Engineer: The target is chicken glutaredoxin-1: MVDSFVQSKLRDNKVTLFVKGSCPYCKNAIVLLKEFNFLPGCLEVVDITGMDDIQDYFQKTTGQRTVPRVFIGTKCIGGFSDLQKMEQQLPMMLRQIGALV

The starting nanobody is: EVQLVESGGGVVQPGRSLRLSCAASGFTSRYDTEHWVRQAPGKGLEWIGNIRSDGKTNYNPSLKSLVTISRDDSTNTLYLQMNSLRAEDTAIYYCAKDVFRISGNNLYNYETYWGKGTLVTVSS

Structure prediction before any mutation:
């Protein structure tokens, strides 16, 4: 159930963020990513507030249960600090996976 | 929930102009990004352009001289103006809306909604 839920949100040409309400790093990640011109359906924000089983799943599968959990394509790249560190590479990466206009 | 309804499609002669509309209903936000996309028979989806929440438009370079995207905020309606239509412009035209909202409890939602499309046939 949890694995199929998470996998249903992922796609090779898509960026997916798993977030919780009142999370400042989640807001920062969204603000950073919204500056790009995504094709329709290629950026999704999934609110998992109150879904501890999904956070446990991320602990097992990605090494951390903290939010945001950021996926570029089907690969977890980490949280906001990880996204921020790769900010200069994002235009090329996102274009390469086909997520941008 | 958000619903998008395209209109304005039909049969038109080559060289003519056509304006398509996309009326949005349900919960919507002025902070959304709105797109036009088309699919010609037997082809994949082709992105036409978008209009962002600040009013900035972006266009597929191959179509830029032929199309204009606009929005009427008072009617929550997105428009696609197409000029000098050609047979290759025959397609189903879809509007799509990337909706971002923060609820009263700071719950985040960012989803893409699609209309069902309107058929434009360019034929003499």
């Amino acid at each position: 159930m949890v694995d199929s839920f998470v996998q249903s949100k992922l796609r090779d040409n898509k960026v997916t963020l798993f977030v919780k309400g009142s999370c400042p790093y989640c807001k920062n990640a969204i603000v950073l990513l919204k500056e790009f011109n995504f094709l329709p359906g290629c950026l999704e924000v999934v609110d998992i507030t109150g879904m501890d089983d999904i956070q446990d799943y991320f602990q097992k599968t990605t090494g951390q249960r903290t939010v945001p959990r950021v996926f570029i394509g089907t690969k977890c790249i980490g949280g906001f600090s990880d996204l921020q560190k790769m900010e200069q590479q994002l235009p090329m990466m996102l274009r390469q996976i086909g997520a941008l206009v | 929930e958000v619903q998008l309804v395209e209109s304005g499609g039909g049969v038109v002669q080559p060289g003519r102009s056509l304006r398509l509309s996309c009326a949005a209903s349900g919960f919507t936000s002025r902070y959304d990004t709105e797109h036009w996309v088309r699919q010609a028979p037997g082809k994949g989806l082709e992105w036409i352009g978008n209009i962002r929440s600040d009013g900035k438009t972006n266009y597929n370079p191959s179509l830029k001289s032929l199309v204009t995207i606009s929005r009427d905020d008072s009617t929550n309606t997105l428009y696609l103006q197409m000029n000098s239509l050609r047979a290759e412009d025959t397609a189903i035209y879809y509007c799509a809306k990337d909706v971002f909202r923060i609820s009263g409890n700071n719950l985040y939602n960012y989803e893409t909604y699609w209309g069902k499309g309107t058929l434009v046939t360019v034929s003499s």

Analyst: Every structure and binding outcome here is a prediction, with no experimental measurement behind it.

Engineer: Numbering sequentially along each chain, the first step is Phe100Pro in the binder's CDR3. What does the phenylalanine touch, and what happens?

Analyst: The starting design, our reference, has no reliable placement on the target, so its contacts are unknown. Computed binding goes down, and the variant is just as hard to place. Proline restricts the backbone, which may not suit this loop.

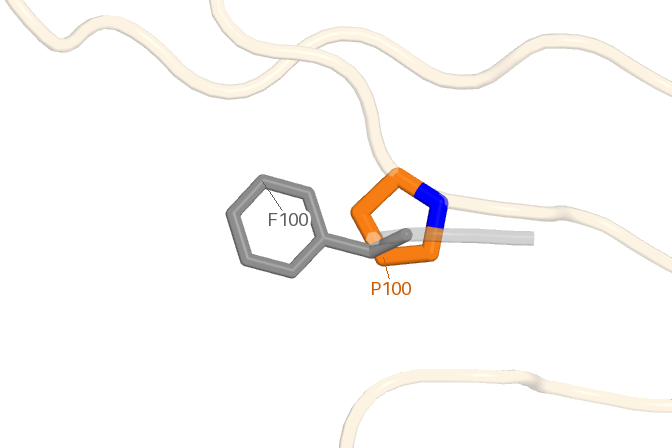
Phe100Pro, with the old binder overlaid on the new pose, the old side chain gray and the new one orange; target residues, otherwise blue, are too distant to appear. These views use one predicted model apiece and draw its polar contacts as dashes; the text goes by what most predictions agree on, which may be fewer bonds.

Engineer: What about Phe100Leu, Asn106Arg and Tyr110Arg together, all in CDR3?

Analyst: Predicted affinity is lower, again without a dependable pose. Losing aromatic rings or adding positive charge could be responsible, but the effects can't be separated.

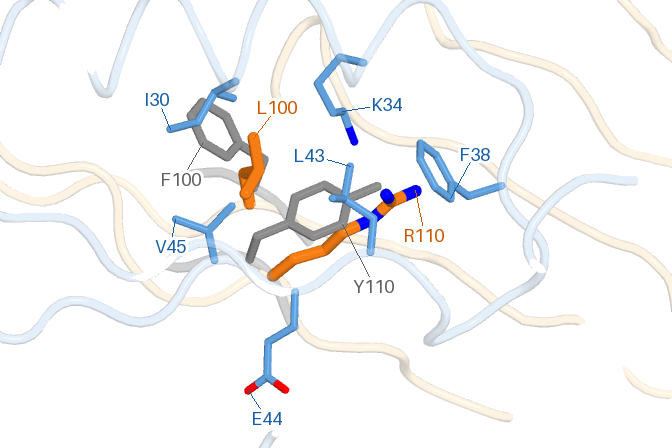
Tyr110Arg and Phe100Leu, with target Ile30, Lys34, Leu43 and Val45.

Engineer: And Asn106Tyr alone, putting a ring in place of a small amide?

Analyst: Computed binding is about the same, so the reference stays. The extra aromatic surface doesn't settle where the binder sits.

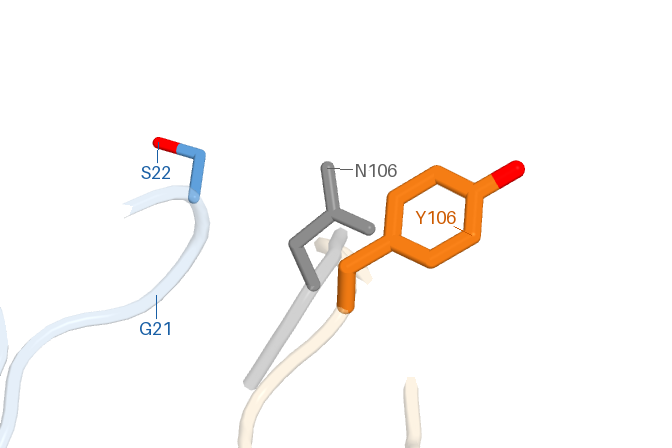
Asn106Tyr, with target Gly21 and Ser22.

Engineer: Ala96Trp enlarges a side chain at the base of CDR3. How does it fare?

Analyst: It is expected to hurt. Tryptophan may be too bulky there, though no trustworthy contacts confirm that.

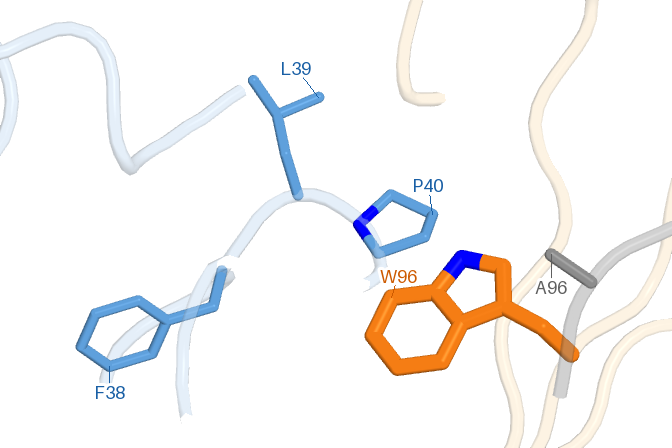
Ala96Trp, with target Phe38, Leu39 and Pro40.

Engineer: Nearby, Asp98Tyr exchanges an acid for an aromatic residue.

Analyst: That variant is less likely to bind, by the model. The aspartate might help shape the loop, but the pose is too uncertain to tell.

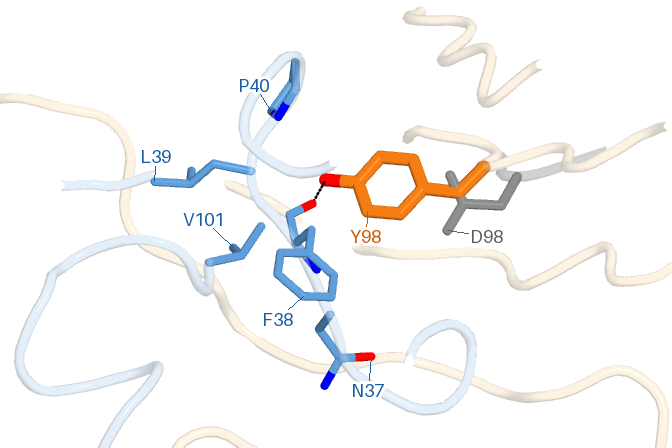
Asp98Tyr, with the old binder overlaid on the new pose and target Asn37, Phe38, Pro40 and Val101.

Engineer: What does Thr112Ser do, toward the other end of CDR3?

Analyst: The binder is predicted to bind more weakly. Serine keeps the hydroxyl but lacks the methyl group, so threonine's branched shape may matter.

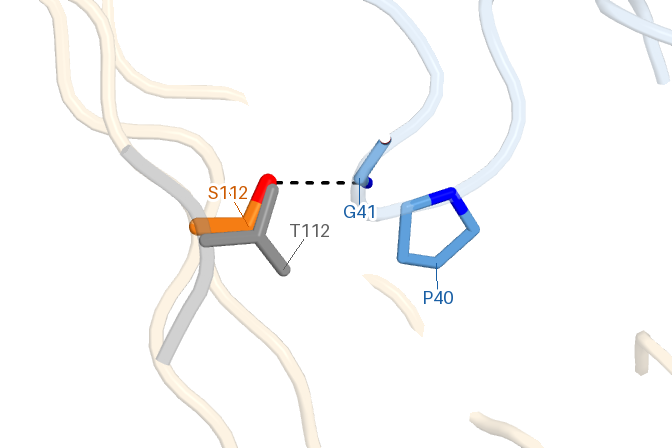
Thr112Ser, with target Pro40 and Gly41.

Engineer: How about Tyr110Arg by itself?

Analyst: Computed binding goes down. Contacts remain unresolved, but a flexible, charged side chain appears to be a poor replacement for this ring.

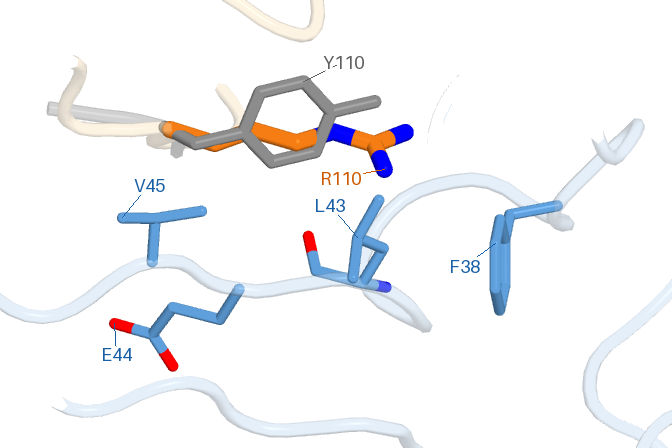
Tyr110Arg, with target Phe38, Leu43, Glu44 and Val45.

Engineer: The next step pairs Ala96Asp with Asn106His in CDR3.

Analyst: The pair is expected to hurt. Burying a charge at position 96 could be costly, although without a credible pose or separate variants, that is conjecture.

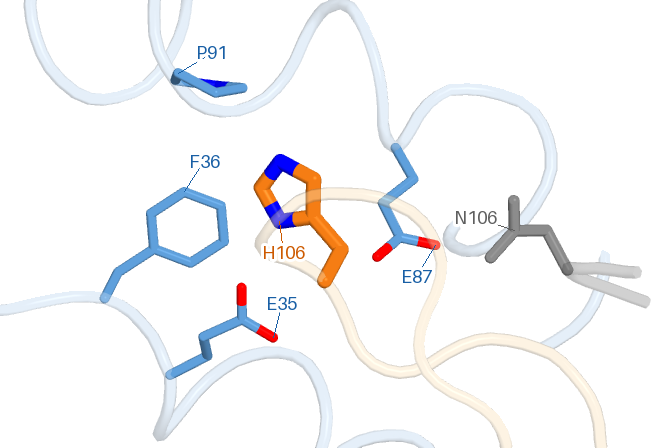
Asn106His, with the old binder overlaid on the new pose and target Glu35, Phe36, Glu87 and Pro91.

Engineer: What if Leu107Tyr and Tyr110Trp enlarge two CDR3 side chains?

Analyst: Predicted affinity is essentially unchanged, and neither is carried forward. Position 110 may tolerate another aromatic residue, or the two effects may cancel.

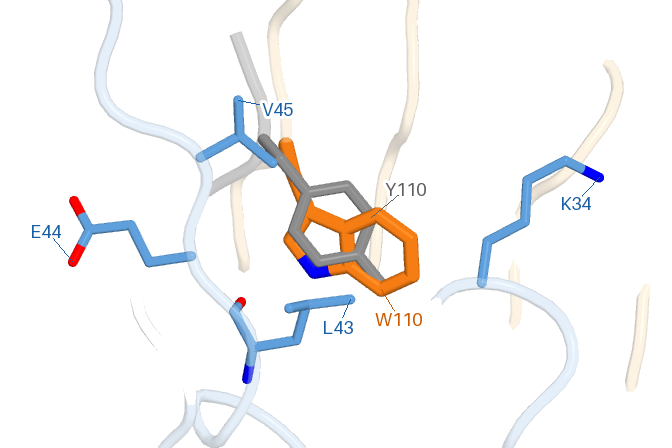
Tyr110Trp, with target Lys34, Leu43, Glu44 and Val45.

Engineer: Asp98Phe introduces a ring without tyrosine's hydroxyl. What follows?

Analyst: Predicted affinity is lower, with the placement still unclear. Both aromatic replacements fall behind aspartate, suggesting that added bulk or lost charge is unfavorable here.

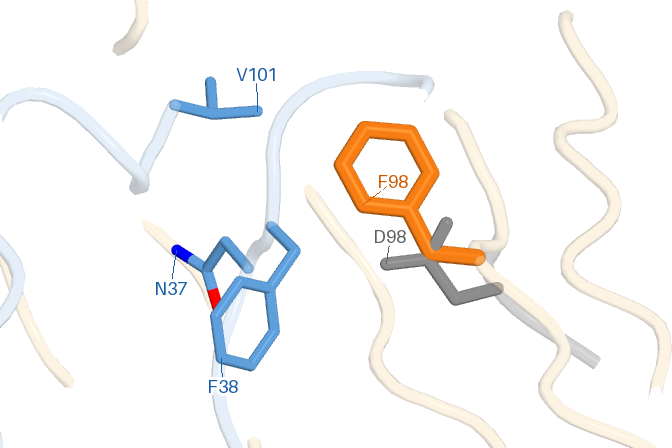
Asp98Phe, with the old binder overlaid on the new pose and target Asn37, Phe38 and Val101.

Engineer: And Leu107Tyr combined with Thr112Tyr?

Analyst: By the model, it is less likely to bind than the start, which remains the reference. A preference for threonine at 112 would fit both this and the serine result, though this step doesn't isolate it.

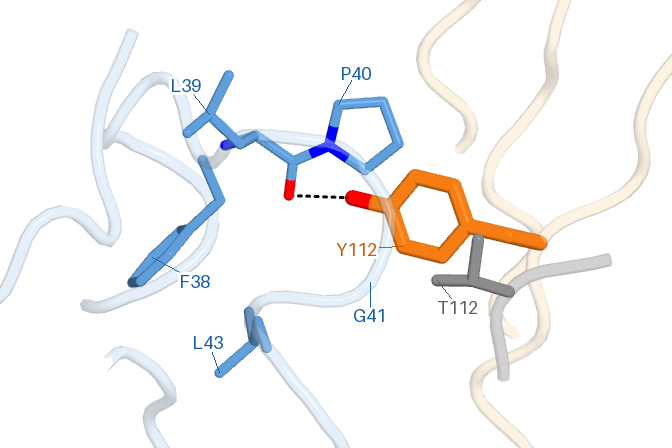
Thr112Tyr, with target Phe38, Pro40, Gly41 and Leu43.

Engineer: Now Leu107Tyr comes with Ser103Thr, also in CDR3. Neither old residue has known contacts. What happens?

Analyst: Computed binding goes up, and this becomes the reference. The binder now has a well-defined pose, with its Tyr107 against target Gly21, Asp47 and Thr49, while its Thr103 makes no lasting contact. The ring and hydroxyl may suit that partly polar surface, and threonine may steady the loop. Neither earns sole credit, especially since Tyr107 brings no predicted gain in the earlier pairings.

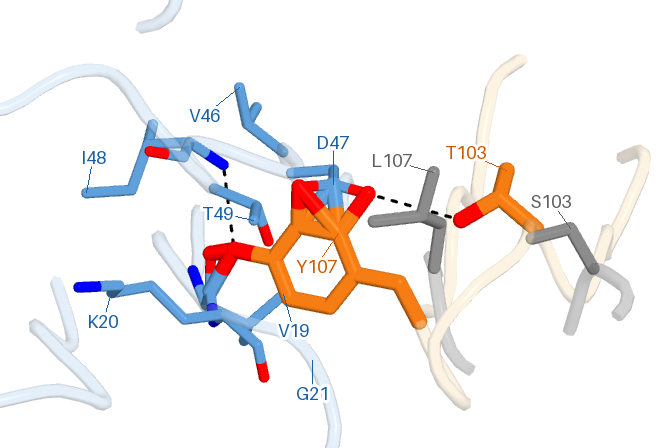
Leu107Tyr and Ser103Thr, with target Val19, Gly21, Asp47 and Thr49.

Engineer: From there, Thr103Ser restores the serine, alongside Thr112Ser. What are those threonines doing?

Analyst: Binder Thr103 has no steady partner, but Thr112 rests against target Pro40 and Gly41 and hydrogen-bonds to the Gly41 backbone. With both replaced, predicted affinity is far lower, and the pose becomes uncertain. Lost methyl packing at 112 would fit the earlier Thr112Ser result, though the reversal at 103 may contribute.

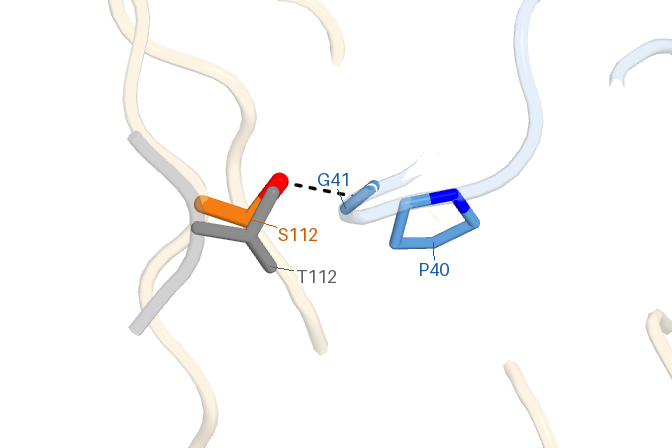
Thr112Ser, with target Pro40 and Gly41.

Engineer: What about Arg52Gln in CDR2 with Tyr108Phe in CDR3?

Analyst: In the reference, Arg52 hydrogen-bonds to target Asn37, and Tyr108 leans on target Ile30. The variant is predicted to bind more weakly and can't be placed reliably. Glutamine may be too short to reach Asn37, or the tyrosine hydroxyl may matter.

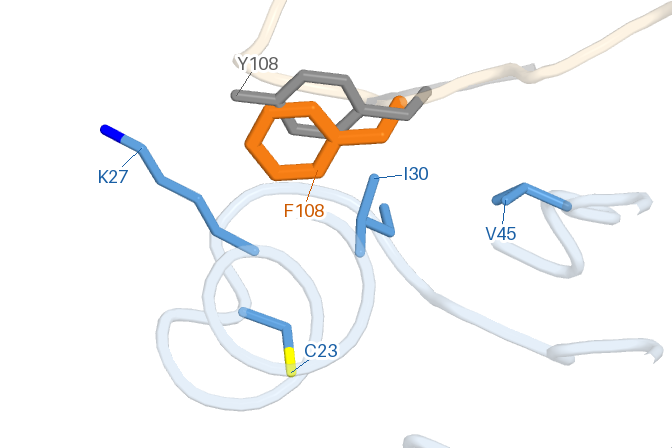
Tyr108Phe, with target Cys23, Lys27, Ile30 and Val45.

Engineer: Lys56Thr is a single substitution in CDR2. Does the lysine reach the target?

Analyst: Not consistently. With threonine, predicted affinity is far higher, making this the reference. Thr56 has no persistent contact either. Elsewhere, binder Phe100 now packs against target Lys34, and binder Arg52 comes near that same lysine, a potentially repulsive pairing. These contacts don't explain so large a gain. Removing a positive charge or altering CDR2's shape may act indirectly.

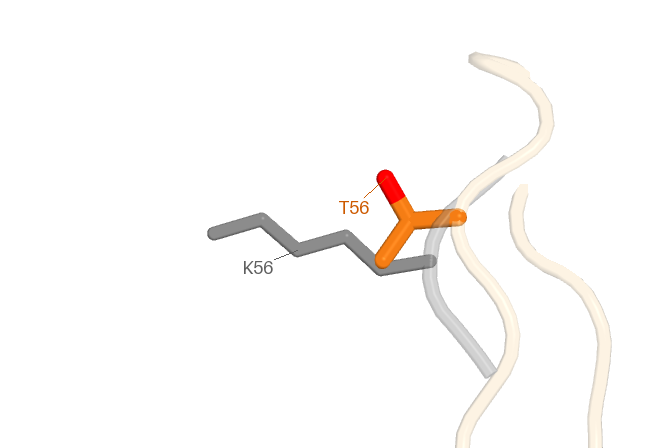
Lys56Thr, with no target residue near enough to be drawn.

Engineer: Next come Asp32Gln in CDR1, plus Asp98Asn and Phe100Ser in CDR3.

Analyst: Binder Asp32 forms a salt bridge with target Lys34, Phe100 lies against that lysine, and Asp98 grazes target Pro40 and Gly41. With the substitutions, computed binding goes down sharply.

Gln32 has no stable partner, Ser100 only brushes Lys34, and Asn98 lightly touches target Phe38, Pro40 and Gly41. The binder shifts, bringing its Tyr108 onto target Val31 and its Arg52 away from Lys34. Its Asn109 and Tyr110 lose their hydrogen bonds to the backbones of target Asp47 and Val45. Loosening the hold on Lys34 plausibly disturbs the wider interface, but no single substitution can be blamed.

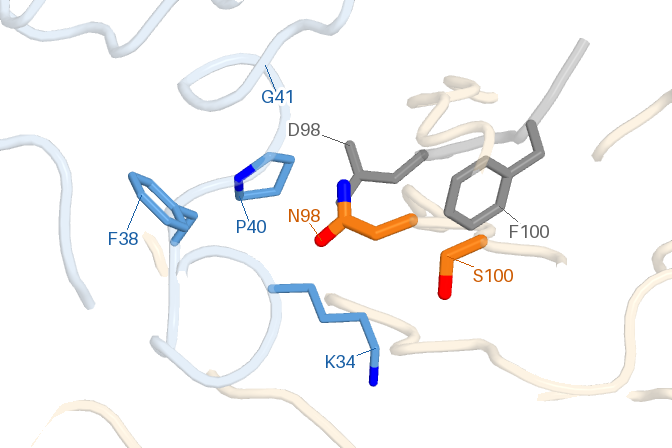
Asp98Asn and Phe100Ser, with target Lys34, Phe38, Pro40 and Gly41.

Engineer: On the same reference, what do Asp32Tyr, Ala96Tyr and Asp98Met do?

Analyst: The aspartates start with the contacts just described, and binder Ala96 sits against target Pro40. This variant is much less likely to bind, by the model, and has no dependable pose. It gives up the acid needed for the salt bridge, and tyrosine at 96 may crowd Pro40, which would agree with Ala96Trp.

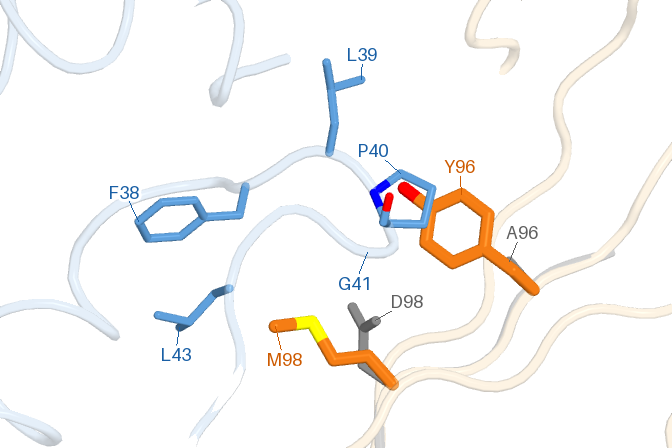
Asp98Met and Ala96Tyr, overlaid on the earlier design's pose, with target Phe38, Leu39, Pro40 and Gly41.

Engineer: How about Phe100Leu, Tyr107Arg and Tyr108Met, replacing three CDR3 rings?

Analyst: In the current reference, Phe100 contacts target Lys34, Tyr107 no longer has a steady partner, and Tyr108 just skims target Val45 and Asp47. The variant is predicted to bind more tightly and becomes the reference.

Binder Arg107 packs against target Asp47 and Thr49. Met108 lies against target Lys27 and Ile30, and its backbone hydrogen-bonds to Asp47. Leu100 has no lasting contact, and binder Arg52 is no longer close to Lys34. Flexible methionine may fit the helix surface better, and arginine may suit the acidic Asp47, though no salt bridge is predicted. Reduced repulsion could also contribute, and the individual shares are unknown.

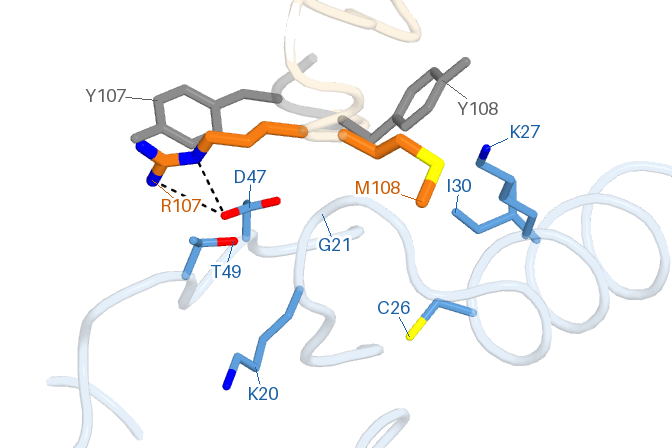
Tyr108Met and Tyr107Arg, with target Lys27, Ile30, Asp47 and Thr49.

Engineer: Which design ranks highest overall?

Analyst: That one, carrying Lys56Thr, Phe100Leu, Ser103Thr, Leu107Arg and Tyr108Met relative to the start. Its predicted affinity is far higher than the start's, and its interface is modelled with confidence.

Its sequence is: EVQLVESGGGVVQPGRSLRLSCAASGFTSRYDTEHWVRQAPGKGLEWIGNIRSDGTTNYNPSLKSLVTISRDDSTNTLYLQMNSLRAEDTAIYYCAKDVLRITGNNRMNYETYWGKGTLVTVSS

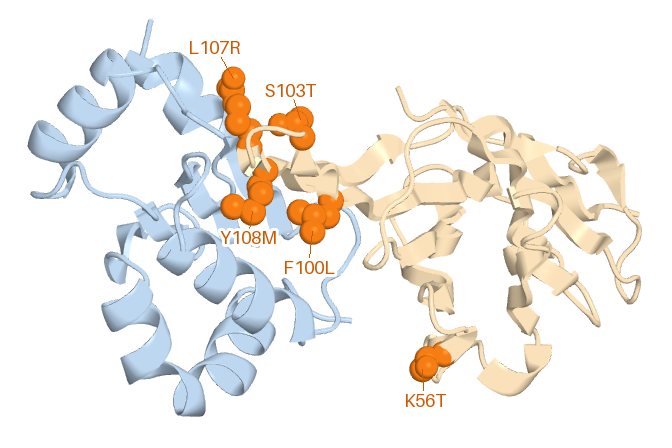
The whole final complex, with the target pale blue, the binder pale orange and side chains that differ from the start as orange spheres.

Engineer: So what does this target want from a binder?

Analyst: The predictions favor a close fit around target Pro40, supplied by binder His35, Ala96 and Thr112 and framework Trp47 and Trp114. Trp47 also covers target Leu39 and Val101. Position 96 does best small and nonpolar, while threonine at 112 combines packing with a hydrogen bond to target Gly41.

Along the target's strand, they favor an aromatic residue at 110: binder Tyr110 packs against target Leu43 and Val45 and pairs backbone to backbone with Val45. Binder Asn109 hydrogen-bonds to the backbone of target Asp47. Beside it, the best combination has a flexible hydrophobic side chain at 108 and arginine at 107, together with leucine at 100. Binder Arg52 offers a long hydrogen-bonding side chain to target Asn37. Threonine is favored at 56, and possibly at 103, despite making no steady contact.

The predictions argue against bulk at 96, aromatic rings at 98, proline at 100, arginine at 110 and serine at 112. They also suggest keeping the acid at 32, which pairs with target Lys34 in an earlier reference, although its removal is only seen alongside other substitutions.